# Mutating a nanobody against CheY

The nanobody covers a mostly helical surface of CheY, a chemotaxis response regulator from Paraglaciecola. The site has a nonpolar patch of methionine, alanine and cysteine, with an arginine on the same helix and several glutamates on a neighboring one.

Target sequence: MDKMRPILVVDDVEAICTFISTVLQGNGYLQVDSASNSAEVMARVCRKDYQLILMDIKLPQVDGLELLSILHEEIPKAKIVMCSADTSEETVNLAYEIGAVGFLEKPVTPMSLLSLMERL

Starting nanobody: EVQLVESGGGVVQPGGSLRLSCAASGSISNIDYMAWYRQAPGKQRELVALITSRGHTLSADSVKGRFTISRVNAKDTVYLQMNSLRPEDTALYYCYMFEADPDEEYQYWGQGTLVTVSS

Folding the sequences together gives this model.
């Protein structure tokens, strides 16, 4: 991943957004933004060309997999990784079928996150 | 100045239908997405549905399968078809339009149209 290009972290729990942002920034990723709901996600992506979006499947009021589908169509150049405590094969397979390029099991660790960043 | 004007609200019985519409009173250059929000008394304003300039839609889980957002591509007009209405859908419904460029964001809000679902 390019350390100069923006990354968006999407989770309704502020502490999780702060944790992930801190790990990424500590590893030289200069632009890390966050969003806590689908409206904020849409506002962010309308304004910036994110290289990577790390998105929780569980979001307030809306299905994160449905939001993935919209983002895949609207901003196909952005890489989208889903984050979830639900690691069932059905959920993981559906995320990849819709357009996700990766999947992180919650709780996210520095190792799992940075290992993913190396593979992207 | 641009204002959004909603219409179509009213009183309806449970199981009924309403169609909301919203049009801009002026010209908006580039709308990135349009949406409907609602606010019940004493509650926070919440997203109901949105539609992108390309026509992709997202709906709140509470209205999925019952409400459909749509737009007219040649106009700054957005609709909300509301079917199978329930008392918990009672709220003031706001039209919303969002426009962004690298330097600025513009948010346009309507005044709201009241939907009351009661027997």
């Amino acid at each position: 991943m390019d350390k100069m290009r923006p990354i968006l972290v999407v989770d309704d729990v502020e502490a999780i957004c702060t944790f992930i942002s801190t790990v990424l920034q500590g590893n030289g990723y200069l632009q890390v933004d966050s969003a806590s709901n689908s409206a904020e996600v849409m506002a962010r992506v309308c304004r910036k060309d994110y290289q990577l979006i790390l998105m929780d499947i569980k979001l307030p009021q809306v299905d994160g997999l449905e939001l993935l589908s919209i983002l895949h169509e609207e901003i196909p150049k952005a890489k989208i990784v889903m984050c979830s405590a639900d690691t069932s094969e059905e959920t993981v397979n559906l995320a990849y079928e819709i357009g996700a390029v990766g999947f992180l099991e919650k709780p996210v660790t520095p190792m799992s996150l940075l290992s993913l960043m190396e593979r992207l | 100045e641009v204002q959004l004007v909603e219409s179509g609200g009213g009183v309806v019985q449970p199981g009924g239908s309403l169609r909301l519409s919203c049009a801009a009173s002026g010209s908006i250059s580039n709308i990135d997405y349009m949406a409907w929000y609602r606010q019940a008394p004493g509650k926070q304003r919440e997203l109901v549905a949105l539609i992108t300039s390309r026509g992709h839609t997202l709906s709140a889980d509470s209205v999925k399968g019952r409400f459909t957002i749509s737009r007219v591509n040649a106009k700054d007009t957005v609709y909300l078809q509301m079917n199978s209405l329930r008392p918990e859908d009672t709220a003031l419904y706001y039209c919303y339009m969002f426009e962004a460029d690298p330097d600025e964001e513009y948010q346009y809000w309507g005044q709201g149209t009241l939907v009351t679902v009661s027997s």

Numbering is sequential along each chain, not by an antibody scheme. The binder's CDR1 loop meets target Met42 and Cys46, CDR2 extends from target Val62 to Glu74, and CDR3 reaches target Ala43, Cys46 and Arg47. All structures and binding changes here are computational predictions, not observations. Each design is compared with the parent sequence, the best one so far.

## Leu58 to Ile, Phe98 to Leu, Pro102 to Ala

Binder Leu58 rests against target Val62, Glu66 and Ile70, Phe98 covers target Ala43 and Cys46, and Pro102 grazes target Arg47. Together the mutations are predicted to destabilize the complex greatly, and no reliable binding arrangement emerges. The replacements are all nonpolar, so side-chain shape or loop stiffness may matter.

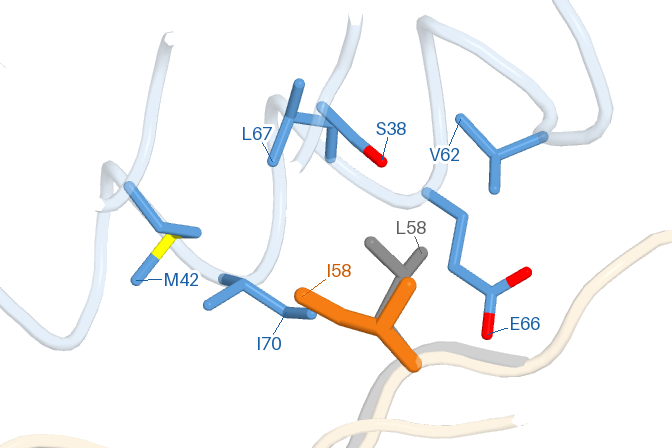
Leu58 to Ile, overlaid on the parent pose, with the old side chain gray, the new one orange, and target Ser38, Met42, Val62, Glu66, Leu67 and Ile70 blue. Each close-up shows one of several predicted models, with close polar atoms joined by dashes; the text goes by what most predictions agree on, which may be fewer bonds.

## Phe98 to Tyr

This mutation adds a hydroxyl to the binder ring that covers target Ala43 and Cys46. It is predicted to be tolerated, without gain, so the parent sequence stays. Tyrosine keeps the same packing, which suggests there is room for the hydroxyl, although binder Asp103 loses its backbone hydrogen bond to target Arg47.

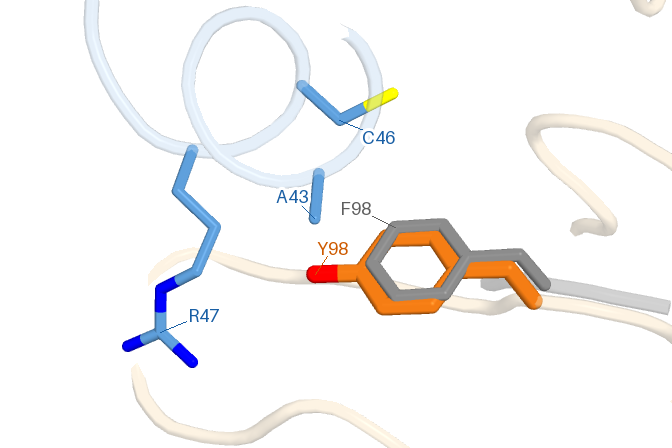
Phe98 to Tyr beside target Ala43, Cys46 and Arg47.

## Phe98 to Met, Pro102 to Gly

Binder Phe98, over target Ala43 and Cys46, becomes methionine, while Pro102, at the fringe of target Arg47, becomes glycine. The predicted effect is strongly negative. The nanobody cannot be placed with confidence, perhaps because it gives up both a flat packing surface and a backbone restraint.

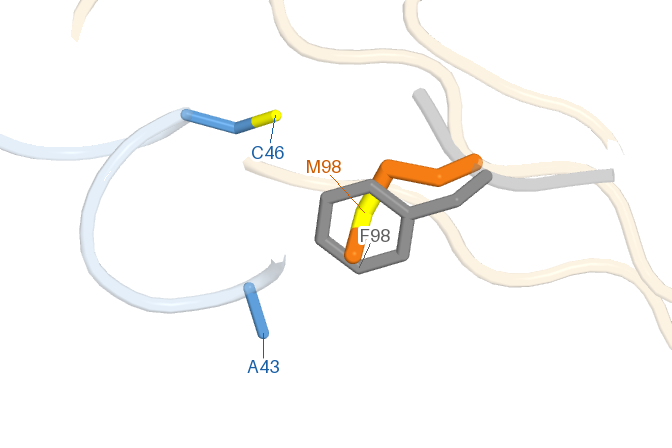
Phe98 to Met beside target Ala43 and Cys46.

## Tyr33 to Ser, Thr52 to Gly, Asp101 to Phe

Binder Tyr33 leans on target Met42, Thr52 packs against and hydrogen-bonds to target Glu74, and Asp101 skims target Arg47. This design is expected to be a much weaker binder. Its contacts are uncertain, but serine probably cannot fill the ring's space, and glycine has no hydroxyl to offer the glutamate.

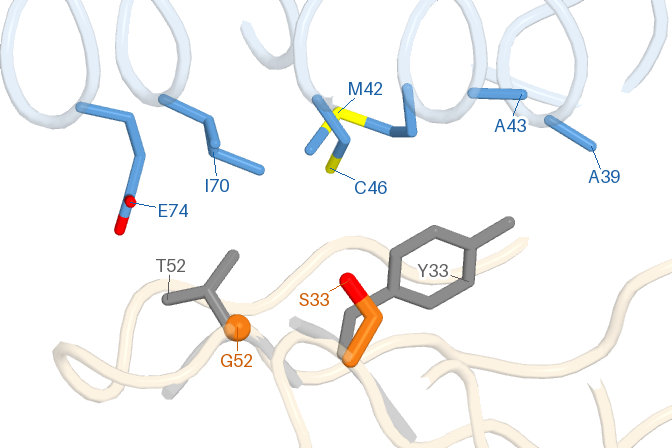
Tyr33 to Ser and Thr52 to Gly, overlaid on the parent pose, with target Ala39, Met42, Ala43, Cys46, Ile70 and Glu74.

## Asp103 to Asn

Binder Asp103 hydrogen-bonds to target Arg47 through its backbone, and asparagine removes its charge. The predicted effect is neutral, and the mutation is not kept. The bond persists, as is reasonable for a contact that does not use the side chain.

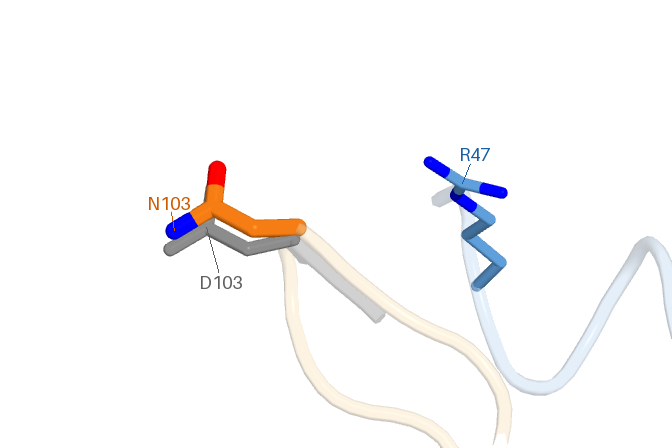
Asp103 to Asn beside target Arg47.

## Tyr33 to Arg, Phe98 to Tyr, Glu104 to Asn

Binder Tyr33 touches target Met42, Phe98 lies over target Ala43 and Cys46, and Glu104 only brushes target Arg47. The combination is predicted to be very damaging, with no dependable pose. Since Tyr98 alone is tolerated, suspicion falls on the other mutations, especially a charged arginine facing the nonpolar patch.

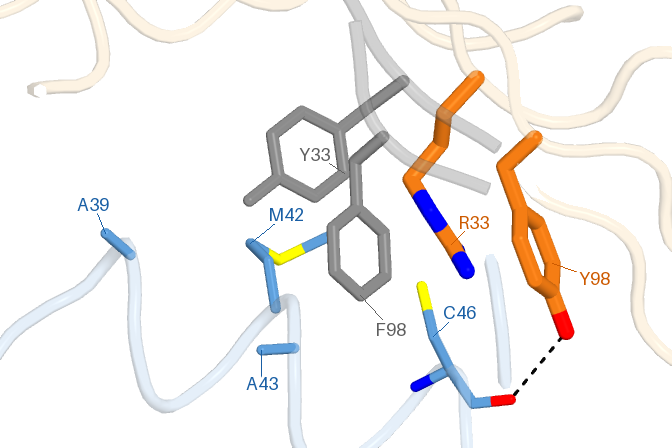
Tyr33 to Arg and Phe98 to Tyr with target Ala39, Met42, Ala43 and Cys46.

## Thr52 to Tyr, Thr57 to Leu, Asp101 to Gln

Binder Thr52 hydrogen-bonds to target Glu74, whereas Thr57 makes marginal contact with target Glu66 and Ile70, as Asp101 does with target Arg47. A large destabilization of the complex is predicted. The binding geometry is unresolved, but tyrosine may be too bulky to reproduce threonine's short-range bond.

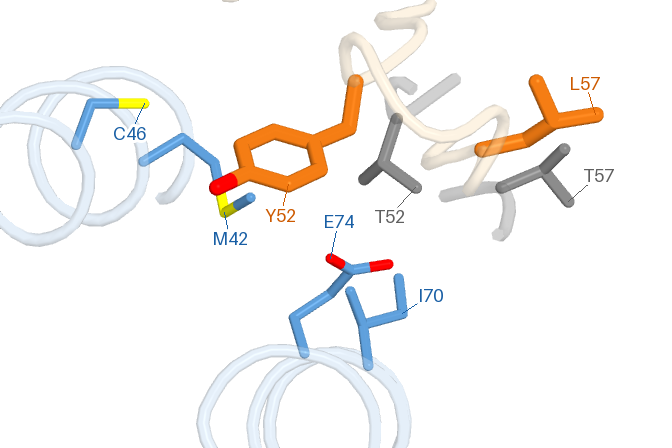
Thr52 to Tyr and Thr57 to Leu with target Met42, Cys46, Ile70 and Glu74.

## Ser29 to Phe, His56 to Trp, Thr57 to Lys

Binder Ser29 has no lasting target contact, His56 touches target Glu73 and hydrogen-bonds to Glu74, and Thr57 grazes target Glu66 and Ile70. A far weaker binder is expected, so the starting nanobody remains the parent sequence. No trustworthy pose shows why, though tryptophan could disrupt the histidine's bond.

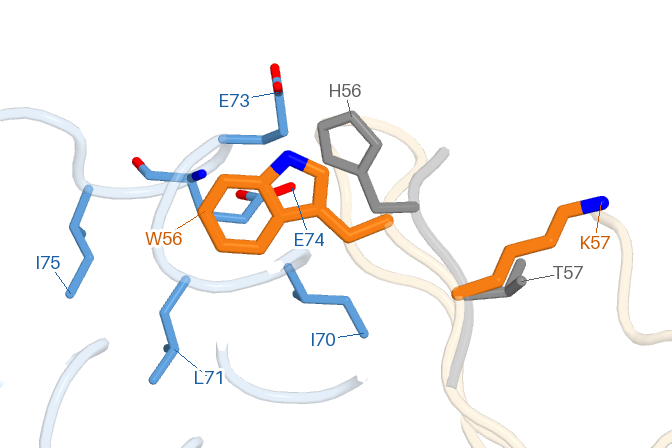
His56 to Trp and Thr57 to Lys, overlaid on the parent pose, with target Ile70, Leu71, Glu73, Glu74 and Ile75.

## Ser59 to Thr, Asp103 to Glu, Gln107 to His

Binder Ser59 brushes target Val62 and Glu66, Asp103 bonds through its backbone to target Arg47, and Gln107 has no consistent contact. These mutations are predicted to stabilize the complex, and the design becomes the parent sequence.

The new residues behave much like the old, while binder Glu46, in the framework, gains packing against target Gln61. A subtle shift in fit is possible, but contacts at the mutated positions do not explain the gain.

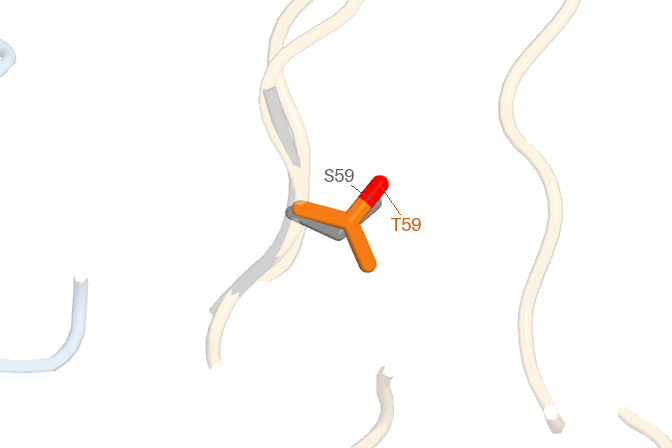
Ser59 to Thr, with no target residue near enough to draw.

## Leu50 to Pro, Asp101 to Ser, Glu105 to Asp

Binder Leu50 presses on target Met42. Binder Asp101 skims target Arg47, which binder Glu105 holds through packing and a salt bridge. The predicted effect is sharply negative, and the nanobody's placement becomes uncertain. Proline may distort the backbone at the base of CDR2, and the shorter aspartate may reach the arginine poorly.

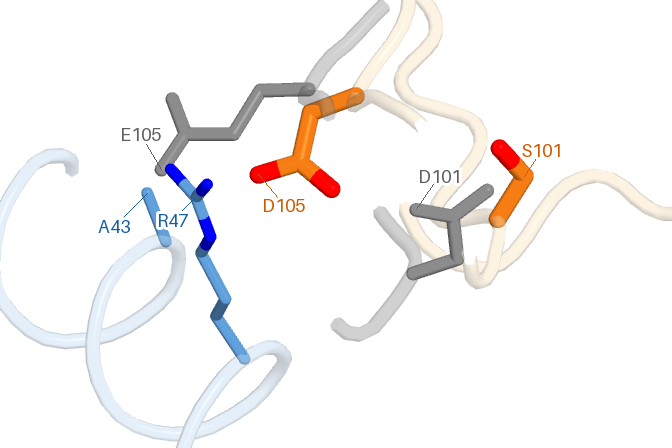
Glu105 to Asp and Asp101 to Ser, overlaid on the parent pose, with target Ala43 and Arg47.

## Tyr33 to Leu

In the current parent sequence, binder Tyr33 rests on target Met42 and hydrogen-bonds to the backbone of target Ala39. Leucine is predicted to be advantageous and is carried forward.

Leu33 contacts target Met42 and Cys46, and binder Leu50 now reaches target Ala39. Because this mutation comes alone, the gain belongs to it. Nonpolar fit appears to be worth more here than the lost hydrogen bond, perhaps because a hydroxyl must shed water to enter an interface.

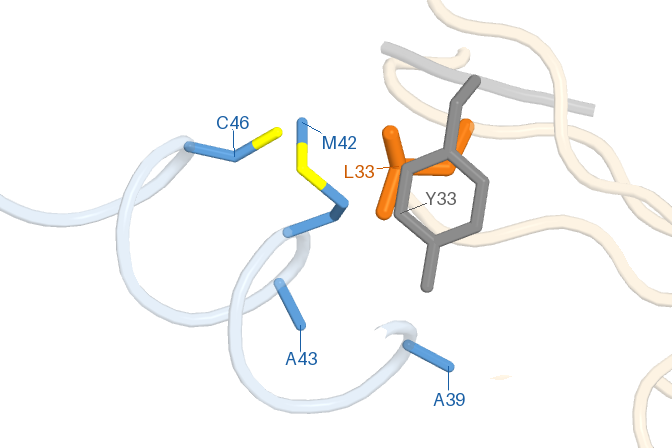
Tyr33 to Leu beside target Ala39, Met42, Ala43 and Cys46.

## Leu33 to Phe, Asp101 to Val

Binder Leu33 sits against target Met42 and Cys46, while Asp101 hardly reaches target Arg47. The design is expected to be a much stronger binder and becomes the parent sequence.

Phe33 spreads across target Ala39, Met42 and Ala43, and the backbones of binder Val101 and Glu104 hydrogen-bond to target Arg47. In exchange, binder Glu105 loses its salt bridge to that arginine, and binder His56 its packing against target Glu73. A broad nonpolar ring and a resettled CDR3 may both help, but their shares cannot be separated.

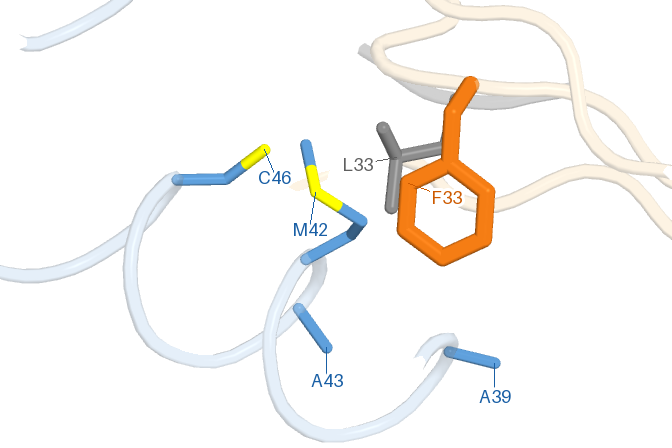
Leu33 to Phe beside target Ala39, Met42, Ala43 and Cys46.

## Phe33 to Asn, Ala100 to Gly

Binder Phe33 covers target Ala39, Met42 and Ala43, and Ala100 lightly touches target Cys46 and Arg47. The pair of mutations is predicted to be highly damaging. Asn33 only grazes target Met42, Ala43 and Cys46, and Gly100 retains just a faint contact with target Arg47. Lost nonpolar packing is a likely cause.

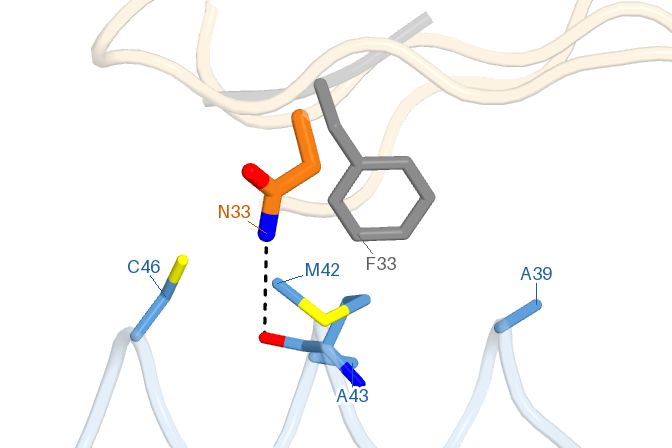
Phe33 to Asn beside target Ala39, Met42, Ala43 and Cys46.

## Phe33 to Gln

Here the binder's ring over target Ala39, Met42 and Ala43 is the only side chain replaced. Glutamine is predicted to destabilize the complex severely.

Gln33 touches target Met42 and hydrogen-bonds to its backbone, but no longer packs against the alanines, and binder Leu50 also loses its packing against Met42. As with tyrosine, a hydrogen bond seems a poor substitute for nonpolar coverage.

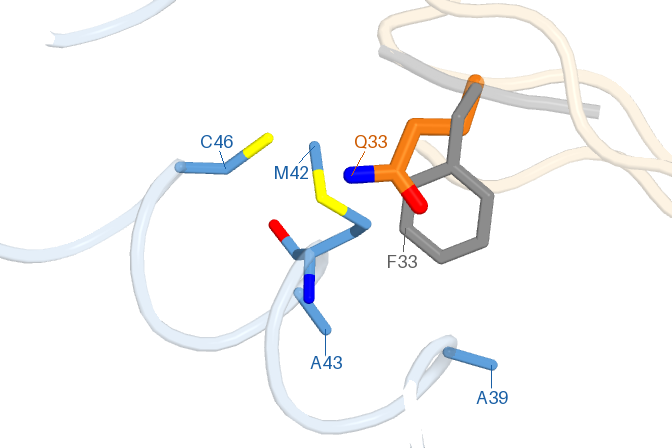
Phe33 to Gln beside target Ala39, Met42, Ala43 and Cys46.

## Leu58 to Gln, Ala100 to Phe, Val101 to Glu

Binder Leu58 nestles among target Val62, Glu66, Leu67 and Ile70, Ala100 brushes target Cys46 and Arg47, and Val101 bonds through its backbone to target Arg47. The predicted effect is strongly negative.

Gln58 keeps its neighbors and adds a hydrogen bond to target Ser38, while Phe100 packs against target Cys46 and Arg47. The binder's Glu105 salt bridge and His56 contact with target Glu73 return, but binder positions 101 and 104 lose their backbone bonds to the arginine. That loss, or an amide in largely nonpolar surroundings, may outweigh the additions.

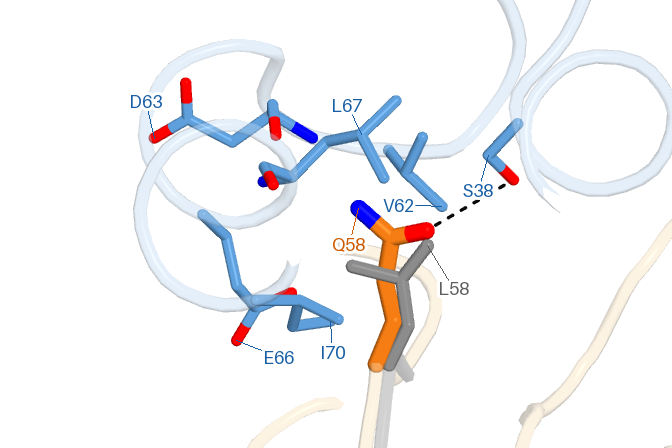
Leu58 to Gln among target Ser38, Val62, Asp63, Glu66, Leu67 and Ile70.

## Leu50 to Phe, Thr57 to Gln, Val101 to Thr

Binder Leu50 contacts target Ala39 and Met42, Thr57 skims target Ile70, and Val101 makes its backbone bond to target Arg47. This design is expected to be a far weaker binder, leaving the parent sequence unchanged.

Phe50 meets target Met42 and Ile70, Gln57 stays peripheral, and binder Phe33 loses target Ala39. Binder positions 101 and 104 again give up their bonds to the arginine as His56 and Glu105 recover their earlier contacts. The larger ring may crowd Phe33, or CDR3 may sit less favorably.

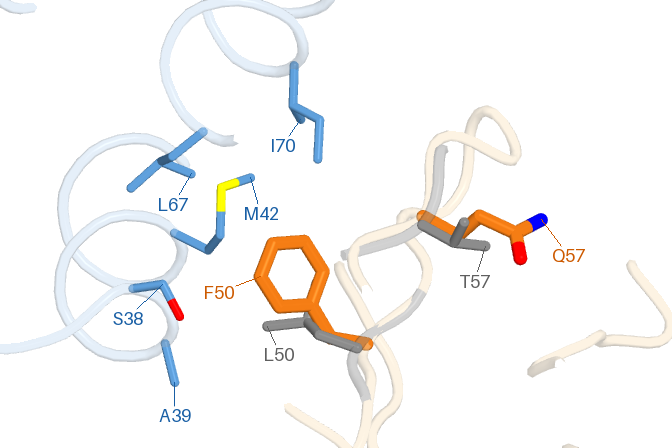
Leu50 to Phe and Thr57 to Gln with target Ser38, Ala39, Met42, Leu67 and Ile70.

## The resulting nanobody

The best design overall comes from Leu33 to Phe with Asp101 to Val. Relative to the start, it carries Tyr33 to Phe, Ser59 to Thr, Asp101 to Val, Asp103 to Glu and Gln107 to His. It is expected to be a much stronger binder, and its interface is predicted with confidence.

Final sequence: EVQLVESGGGVVQPGGSLRLSCAASGSISNIDFMAWYRQAPGKQRELVALITSRGHTLTADSVKGRFTISRVNAKDTVYLQMNSLRPEDTALYYCYMFEAVPEEEYHYWGQGTLVTVSS

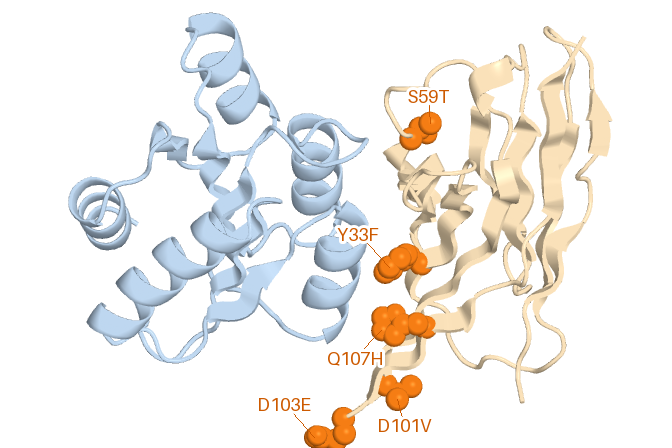
The final complex, with the target pale blue, the binder pale orange and side chains that differ from the start as orange spheres.

## What this surface asks of a binder

The predictions most clearly favor a nonpolar side chain at binder position 33, facing target Ala39, Met42 and Ala43. Leucine improves on tyrosine, and phenylalanine far outperforms glutamine. They also favor keeping binder Leu50 and Leu58 for nonpolar packing and an aromatic ring at 98, although the unfavorable replacements there all come with other mutations.

Around target Glu74, the favored designs keep the hydrogen-bonding binder residues Thr52 and His56, alongside Arg54. In the framework, they retain Asp61, paired backbone to backbone with target Gln61, and Lys64, salt-bridged to target Glu66. At target Arg47, backbone bonds from binder Val101 and Glu104 accompany the best prediction, and a negative charge at binder position 103 appears unnecessary.

The predictions argue against polar or charged residues at binder position 33 and, more tentatively, against proline at 50, added bulk at 50, 52 or 56, and new glycines in the binding loops. They favor preserving coverage of the nonpolar patch over trading it for a hydrogen bond.